The starting design was an 85-residue minibinder modelled against a VOC family protein from a Dehalococcoidia bacterium.

Target sequence: MPQPVVHFEISAKDRAKITDFYSQLFGWQVNADNPMNYGLASTKDGELGIDGGIYQQQDENDTPGVRVYAQVDDAAAYLAKAQELGGTPVQEAMEIPGMGIIIGMFLDPEGNRFGVIQPLHGHG

Starting binder sequence: MVAALELKDGLYLLAVEANGRYYIGKAPREIAERFLREYRRRYPDDLSDEEFEEVARFVREEAGDTAVELDAKEYQGVGIAVLVF

A model of the two together, with the target as the first chain:
């Protein structure tokens, strides 16, 4: 069964500048009014599309770029499988207690960043 | 920085950040209101290491098993967890 892509993310050296670029280009509304300063880009039109985020690069190892996240049932297993296939895990699967997801990140064999998200519960 | 955010389950994320350190936890509204009243007013700017530990202790005491110290990447993941999903 294919694992769907459910989220996109843009790592920016200057989040305000990149937010302005995409807002002017695509008309995105981006809201970063939260304690994490995470720029929520609401791009979905009903069921069409996916939502994403624009965030400030935390260090030079977090290179600018666009990446996506596949939703999986076991993030650690997919990171291990990515490594078997020639990729390189760069963020271990991490659960933040009580927050309901596990997130991991790897590089594919050509160095493209790609994320995995494992939802931990179904709230009705 | 001392902040709180209402979550979709009605609890609140408590957050304190200083000097590259991040501490979070989940608590009921009444605790979050006290947290902000006591610590956001007292420490409106950057926190010293000692002030961070004081606020983090409050979070640890009130948030129980959800209290955790995070690095910057993990804190970014909180944004995805609570704002996207």
């Amino acid at each position: 069964m294919p694992q769907p892509v459910v989220h996109f993310e843009i790592s920016a050296k200057d989040r305000a500048k990149i937010t302005d670029f995409y807002s002017q280009l695509f008309g995105w509304q981006v809201n970063a009014d939260n304690p994490m300063n995470y720029g929520l880009a609401s791009t979905k039109d009903g069921e069409l599309g996916i939502d994403g985020g624009i965030y400030q690069q935390q260090d030079e190892n977090d290179t600018p770029g666009v990446r996506v996240y596949a939703q999986v049932d076991d993030a650690a297993a997919y990171l291990a499988k990515a490594q078997e296939l020639g990729g390189t895990p760069v963020q271990e699967a991490m659960e933040i207690p009580g927050m309901g997801i596990i997130i991991g990140m790897f590089l594919d064999p050509e160095g493209n960043r790609f994320g995995v998200i494992q939802p931990l519960h179904g709230h009705g | 920085m001392v902040a709180a955010l209402e979550l979709k389950d009605g609890l609140y994320l408590l957050a304190v950040e200083a000097n590259g350190r991040y501490y979070i936890g989940k608590a009921p509204r009444e605790i979050a209101e006290r947290f902000l009243r006591e610590y956001r007013r007292r420490y409106p700017d950057d926190l010293s290491d000692e002030e961070f530990e004081e606020v983090a202790r409050f979070v640890r005491e009130e948030a129980g098993d959800t209290a955790v110290e995070l690095d910057a990447k993990e804190y970014q993941g909180v944004g995805i967890a609570v704002l996207v999903f």

The binder's third helix made most of the interface. Its Tyr75 hydrogen-bonded to the backbone of target Pro35, Gln76 lay against target Tyr38 and Tyr55, and Ile80 met target Tyr38, Tyr69 and Ile103. Just beyond the helix, Phe85 rested on target Val6, Ile101 and Ile117, while the binder's strands reached the target loops around Pro35 and Met99.

All structures and binding outcomes here were computed, and none was measured. Each step mutated the binder and was compared with the reference, the best design up to that point.

## Step 1: Leu70

When Leu70 to Phe was introduced, the predicted complex was weaker. Leu70, in the fourth strand, had only grazed target Ile96, and the variant could not be placed reliably. So light a contact did not explain the loss. The starting design remained the reference.

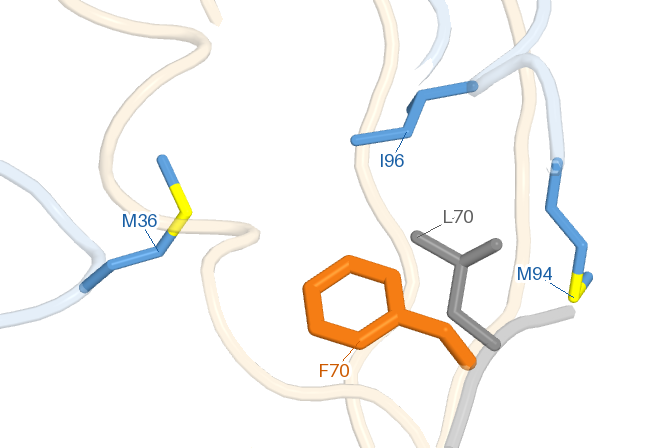
Leu70 to Phe near target Met36, Met94 and Ile96, with the old side chain gray, the new one orange and target residues blue. In every panel, a dashed line is a polar contact in that particular model; the discussion ignores those that don't recur across predictions.

## Step 2: Lys73

In the presence of Lys73 to Arg, predicted binding appeared greatly diminished. Lys73, in the third helix, had no steady partner on the target, and arginine kept its charge, yet the variant's position became uncertain. The contacts offered no reason, and lysine stayed.

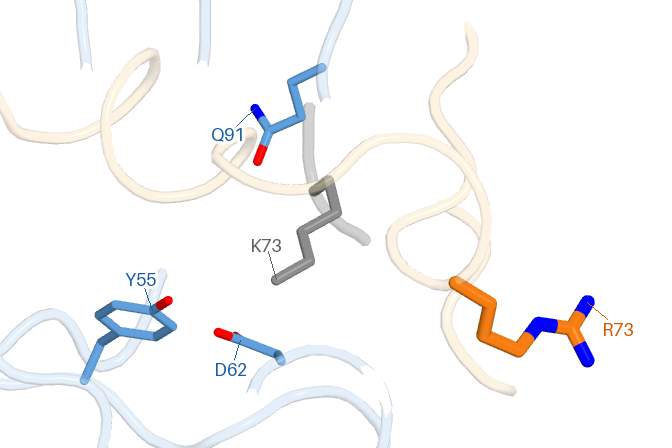
Lys73 to Arg, laid onto the earlier pose, with target Tyr55, Asp62 and Gln91.

## Step 3: Tyr75 and Gln76

For Tyr75 to Phe with Gln76 to Asp, the computed verdict was strongly destabilizing for binding. No dependable pose emerged. Phenylalanine lacked the hydroxyl that could bond to target Pro35, and aspartate brought a short, charged side chain to a site beside target tyrosines. Either could have mattered, and neither was kept.

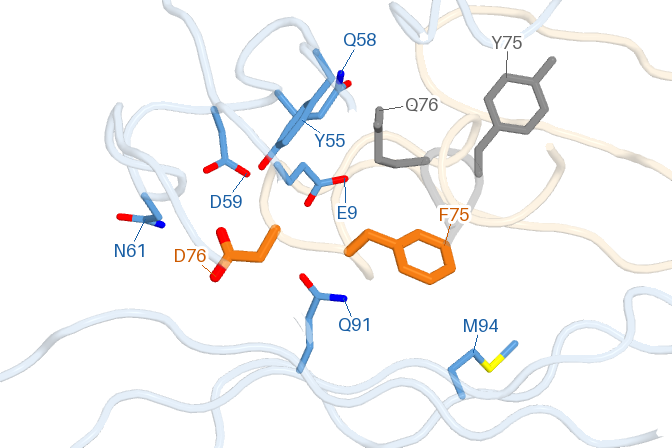
Tyr75 to Phe and Gln76 to Asp, laid onto the earlier pose, with target Glu9, Tyr55, Gln58 and Met94.

## Step 4: Gly79

Gly79 to Phe was expected to strengthen the complex. The glycine, in the third helix, had scarcely reached target Met36, whereas the new ring lay against target Asn34, Tyr38 and Leu40. It probably filled vacant space with nonpolar surface, and replacing glycine may also have steadied the helix. Neighboring Ile80 exchanged target Ile103 for Glu9 and Ile117. This variant became the reference.

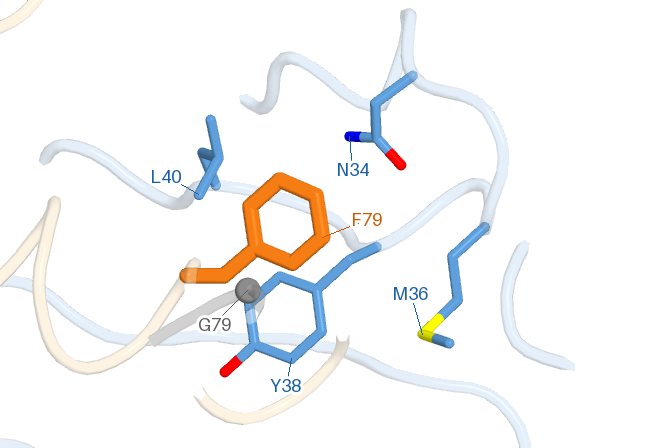
Gly79 to Phe among target Asn34, Met36, Tyr38 and Leu40.

## Step 5: Gln76 and Phe85

When Gln76 to Leu and Phe85 to Arg were introduced, the modelled complex was far weaker, and the binder sat differently. Leucine kept target Met36 but lost Tyr38 and Tyr55. Arg85 left the ring's site at target Gln71, Ile101, Ile117 and Pro119, forming a salt bridge with target Asp51 and hydrogen bonds to the backbone of Ala41 and Gly52. These polar links apparently did not repay the lost packing, and the pair was dropped.

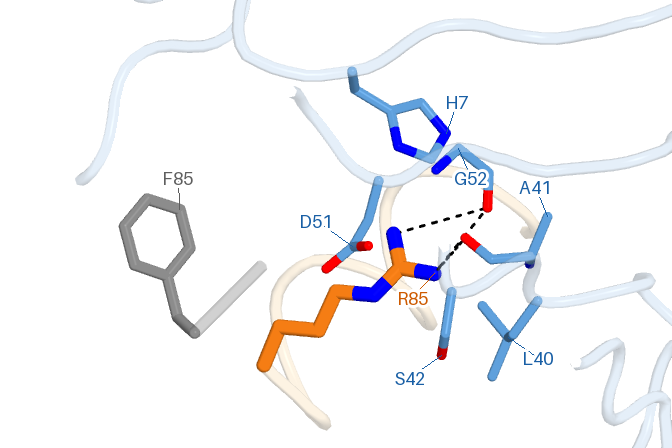
Phe85 to Arg, with the old binder laid onto the new pose, near target Ala41, Asp51 and Gly52.

## Step 6: Glu74 and Val78

With Glu74 to Thr and Val78 to Ile, predicted binding appeared diminished. Thr74 kept target Pro97 and added Met94, Ile78 kept target Met99 and added Ile96, and binder Gln76 gained a hydrogen bond to target Gln58. The added contacts left the decline unexplained, although threonine generally suits a helix less well than glutamate. The reference stood.

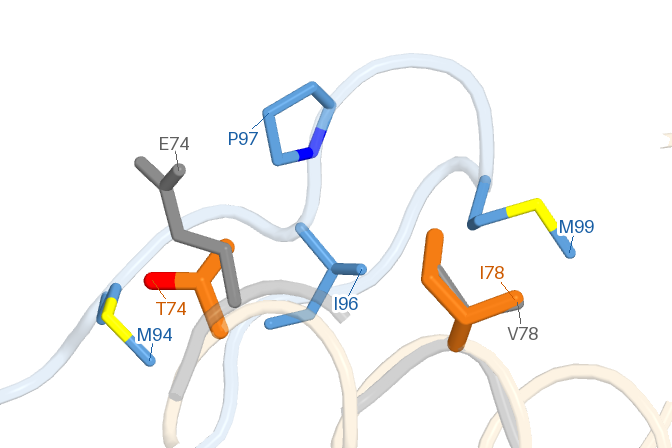
Glu74 to Thr and Val78 to Ile beside target Met94, Ile96, Pro97 and Met99.

## Step 7: Tyr22 and Phe85

Tyr22 to Leu with Phe85 to Arg was computed to be destabilizing for binding. In the third strand, Leu22 retained target Pro35 but lost Met36. Arg85 retained only target Ile101, again suggesting that a charged side chain was a poor substitute for the ring, though its share of the loss was unknown. Both mutations were discarded.

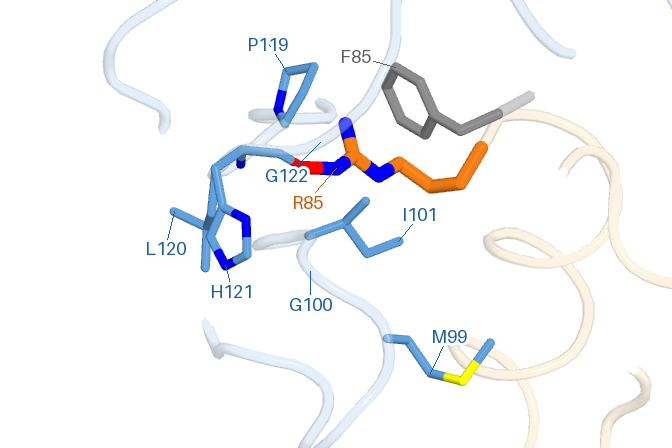
Phe85 to Arg near target Met99, Ile101 and Pro119.

## Step 8: Gly77 and Val82

Gly77 to Tyr with Val82 to Tyr was expected to weaken the complex. Both helix positions had touched the target only lightly. Tyr77 now lay against target Met94, Ile96 and Ile103, and Tyr82 against target Met99, while binder Ile80 traded target Glu9 for Ile103. The rings may have nudged the helix out of its preferred seat, and they were not retained.

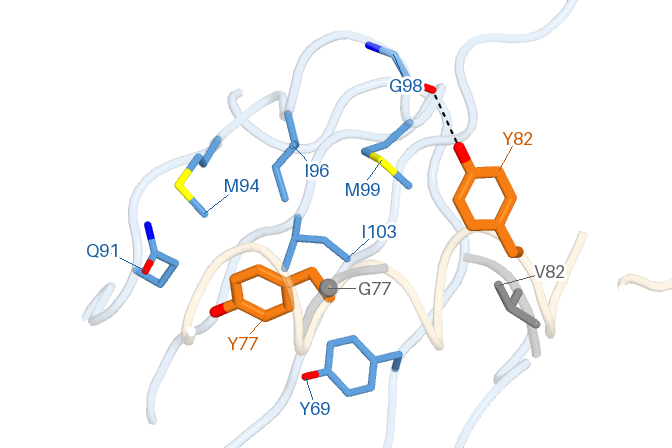
Gly77 to Tyr and Val82 to Tyr with target Met94, Ile96, Met99 and Ile103.

## Step 9: Arg40 and Gln76

When Arg40 to Pro and Gln76 to Glu were introduced, the predicted complex was much weaker, with no trustworthy pose. Proline removed the salt bridge from binder Arg40 to target Asp33 and could have disrupted the first helix. Glutamate placed a negative charge near target Glu9. Their effects could not be separated, and the reference held.

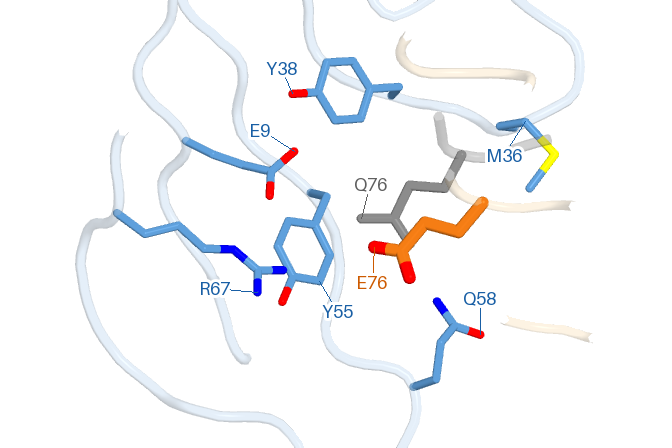
Gln76 to Glu near target Glu9, Met36, Tyr38 and Tyr55.

## Step 10: Leu5

In the presence of Leu5 to Ile, modelled binding appeared reduced. Leu5, in the first strand, had rested on target Leu40, but isoleucine only skimmed Leu40 and Asn34. Side-chain shape seemed to matter, since the two residues are equal in size. Binder Lys8 gained a salt bridge to target Asp51 but also approached the like charge of target Lys44. Leucine stayed.

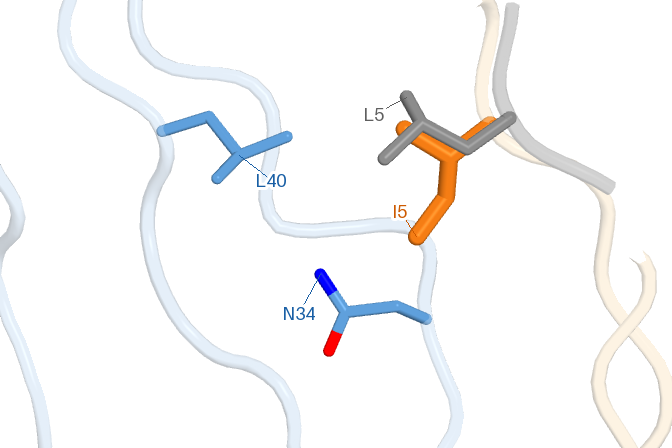
Leu5 to Ile beside target Asn34 and Leu40.

## Step 11: Glu17

For Glu17 to Tyr, the predicted verdict was heavily destabilizing for binding. Glu17, in the second strand, had lain against target Pro35. Aromatic rings often pair well with proline, but this variant found no reliable placement, perhaps for lack of room. It was set aside.

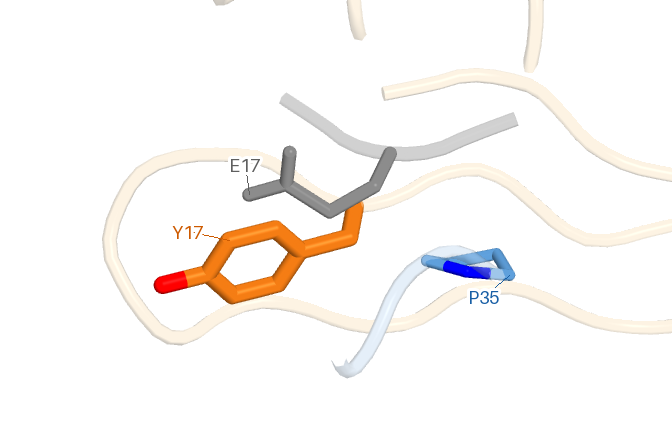
Glu17 to Tyr beside target Pro35.

## Step 12: Arg40 and Ile80

Arg40 to His with Ile80 to Met was expected to weaken the complex greatly. The shorter, mostly neutral histidine lost the salt bridge to target Asp33. Met80 kept target His7, Tyr69 and Ile117 but lost Glu9. The pose shifted, and binder Met1 left target Asp33 and Asn34, suggesting that the bridge had helped hold this edge. Neither mutation was carried forward.

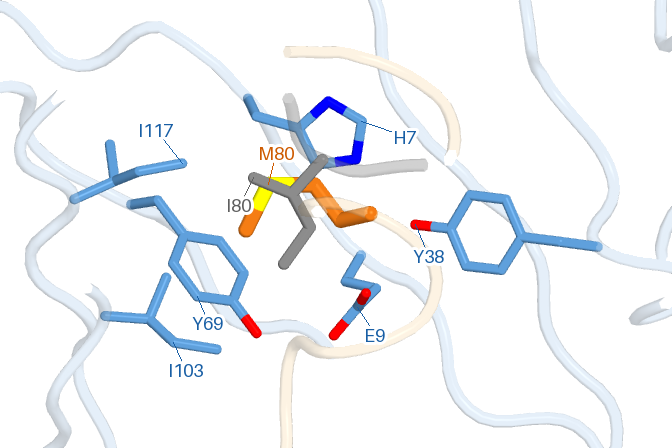
Ile80 to Met with target His7, Glu9, Tyr69 and Ile117.

## Step 13: Val78

When Val78 to Phe was introduced, the computed complex was far weaker. Valine had sat against target Met99, and the variant could not be positioned with confidence. Together with the paired isoleucine in step 6, this hinted at little room for a larger side chain. Valine remained.

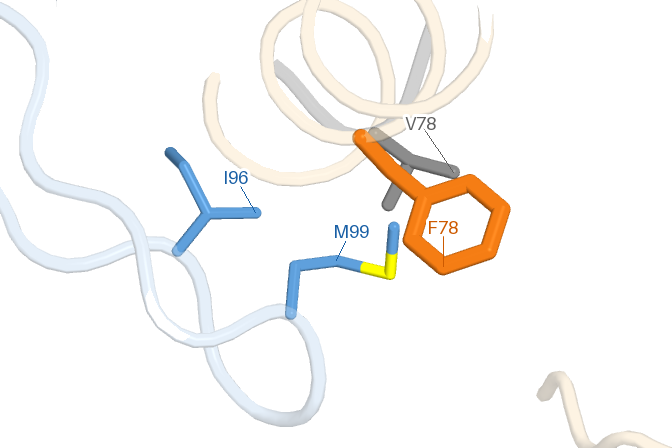
Val78 to Phe near target Ile96 and Met99.

## Step 14: Gln76 and Leu83

In the presence of Gln76 to Phe and Leu83 to Ala, predicted binding appeared enhanced. Phe76 kept target Met36, Tyr38 and Tyr55 and added Glu9 and Gln58, plausibly because a flat ring suited the target's tyrosines. Ala83 only brushed target His7, Leu40 and Asp51, where leucine had made fuller contact, and binder Val84 took over target Ile117 from Ile80. The smaller residue may have let the helix settle, but the gain belonged to the pair, which formed the new reference.

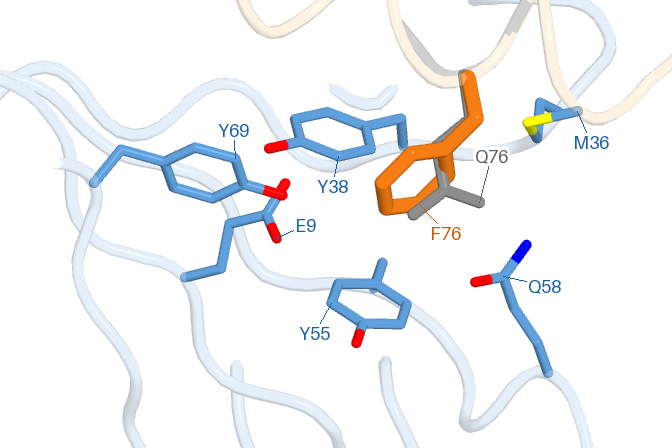
Gln76 to Phe among target Glu9, Met36, Tyr38, Tyr55 and Gln58.

## Step 15: Leu70

Leu70 to Asn was computed to be severely destabilizing for binding. In the reference, Leu70 now rested on target Pro97, while the variant had no dependable pose. Since both an aromatic and a polar replacement had fared worse, the site probably needed leucine's shape as well as its nonpolar character. Leucine was retained.

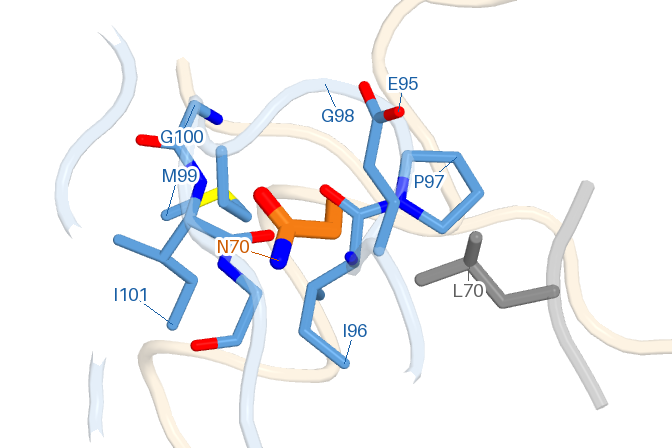
Leu70 to Asn, laid onto the earlier pose, beside the target stretch from Glu95 to Ile102.

## Step 16: Gly77 and Phe85

Gly77 to Glu with Phe85 to Met was expected to weaken the complex substantially. The pose moved, and neither new residue held a steady target contact. Glutamate likely suited the nonpolar surface of target Ile96, Ile101 and Ile103 poorly, and flexible methionine did not take up the ring's site. The reference was unchanged.

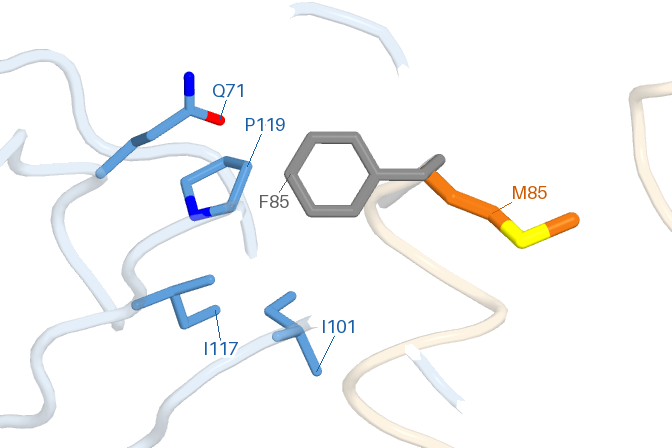
Phe85 to Met near target Gln71, Ile101, Ile117 and Pro119.

## Step 17: Glu74

When Glu74 to Pro was introduced, the modelled complex was much weaker. Glutamate had lain against target Pro97, whereas proline made only glancing contact there, and binder Phe76 lost target Glu9. Proline, even more than the earlier threonine, may have disturbed the third helix. Glutamate stayed.

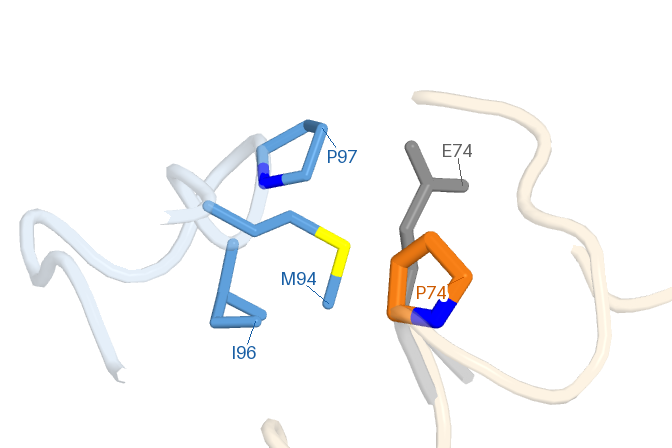
Glu74 to Pro with target Met94, Ile96 and Pro97.

## Step 18: Phe79 and Phe85

With Phe79 to Tyr and Phe85 to Met, predicted binding appeared sharply diminished. Tyr79 left target Asn34, Tyr38 and Leu40 for Ile96, Met99, Ile101 and Ile103, and hydrogen-bonded to the backbone of target Met94. Met85 moved to target Leu40, Ser42 and Asp51. The two had roughly swapped sides of the site, suggesting a less favorable arrangement of the helix. Both phenylalanines were kept.

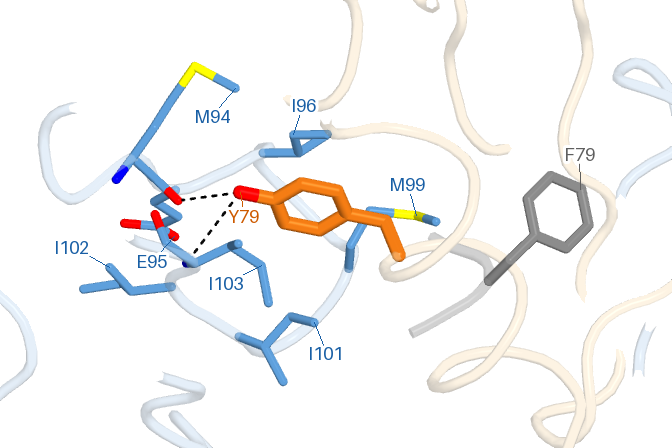
Phe79 to Tyr with target Met94, Ile96, Met99, Ile101 and Ile103.

## Step 19: Leu5

For Leu5 to Tyr, the computed verdict was strongly destabilizing for binding. Tyrosine hydrogen-bonded to the backbone of target Asp33 and touched Asn34, but gave up target Leu40. Binder Tyr22 also lost target Pro35, and binder Phe76 lost target Glu9. As with isoleucine, losing the fit against Leu40 seemed costly, and the mutation was dropped.

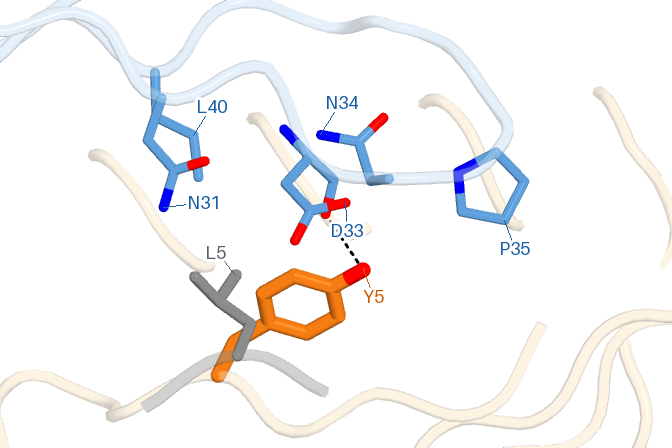
Leu5 to Tyr near target Asp33, Asn34, Pro35 and Leu40.

## What the target wanted

The best design came from step 14 and carried Gln76 to Phe, Gly79 to Phe and Leu83 to Ala. Its interface was modelled with confidence, and its predicted binding was far better than that of the start.

Final binder sequence: MVAALELKDGLYLLAVEANGRYYIGKAPREIAERFLREYRRRYPDDLSDEEFEEVARFVREEAGDTAVELDAKEYFGVFIAVAVF

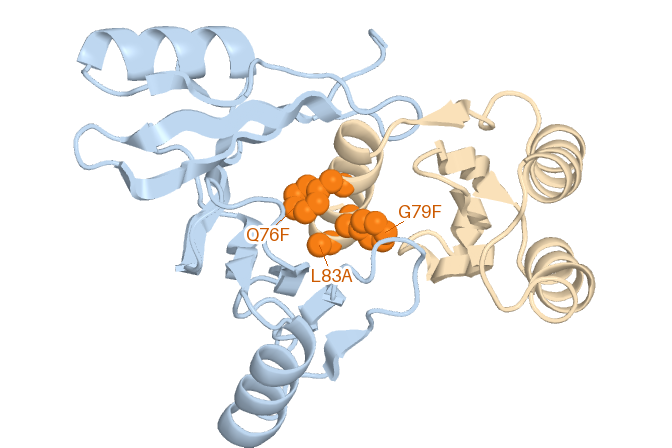
The final complex, with the target pale blue, the binder pale orange and the side chains that differ from the start as orange spheres.

The predictions favored a largely nonpolar third helix with well-placed aromatic rings: Phe79 against target Asn34, Tyr38 and Leu40, Phe76 against target Tyr38 and Tyr55, and Phe85 just past the helix against target Ile101, Ile117 and Pro119. Only Phe79 was shown to help on its own. Phe76 arrived with the small Ala83, and Phe85 was only ever replaced alongside another mutation.

Around this core, the predictions favored keeping binder Leu5 on target Leu40, Leu70 on target Pro97 and a compact Val78 on target Met99, along with Glu17, Lys73 and Glu74. Paired mutations gave more tentative support to Tyr22 and Tyr75 at target Pro35 and Met36, Ile80 at target His7 and Tyr69, and the salt bridge from binder Arg40 to target Asp33. They disfavored proline in the helices, extra bulk at binder positions 77 and 78, acidic residues at 76, and trading nonpolar packing for new polar bonds.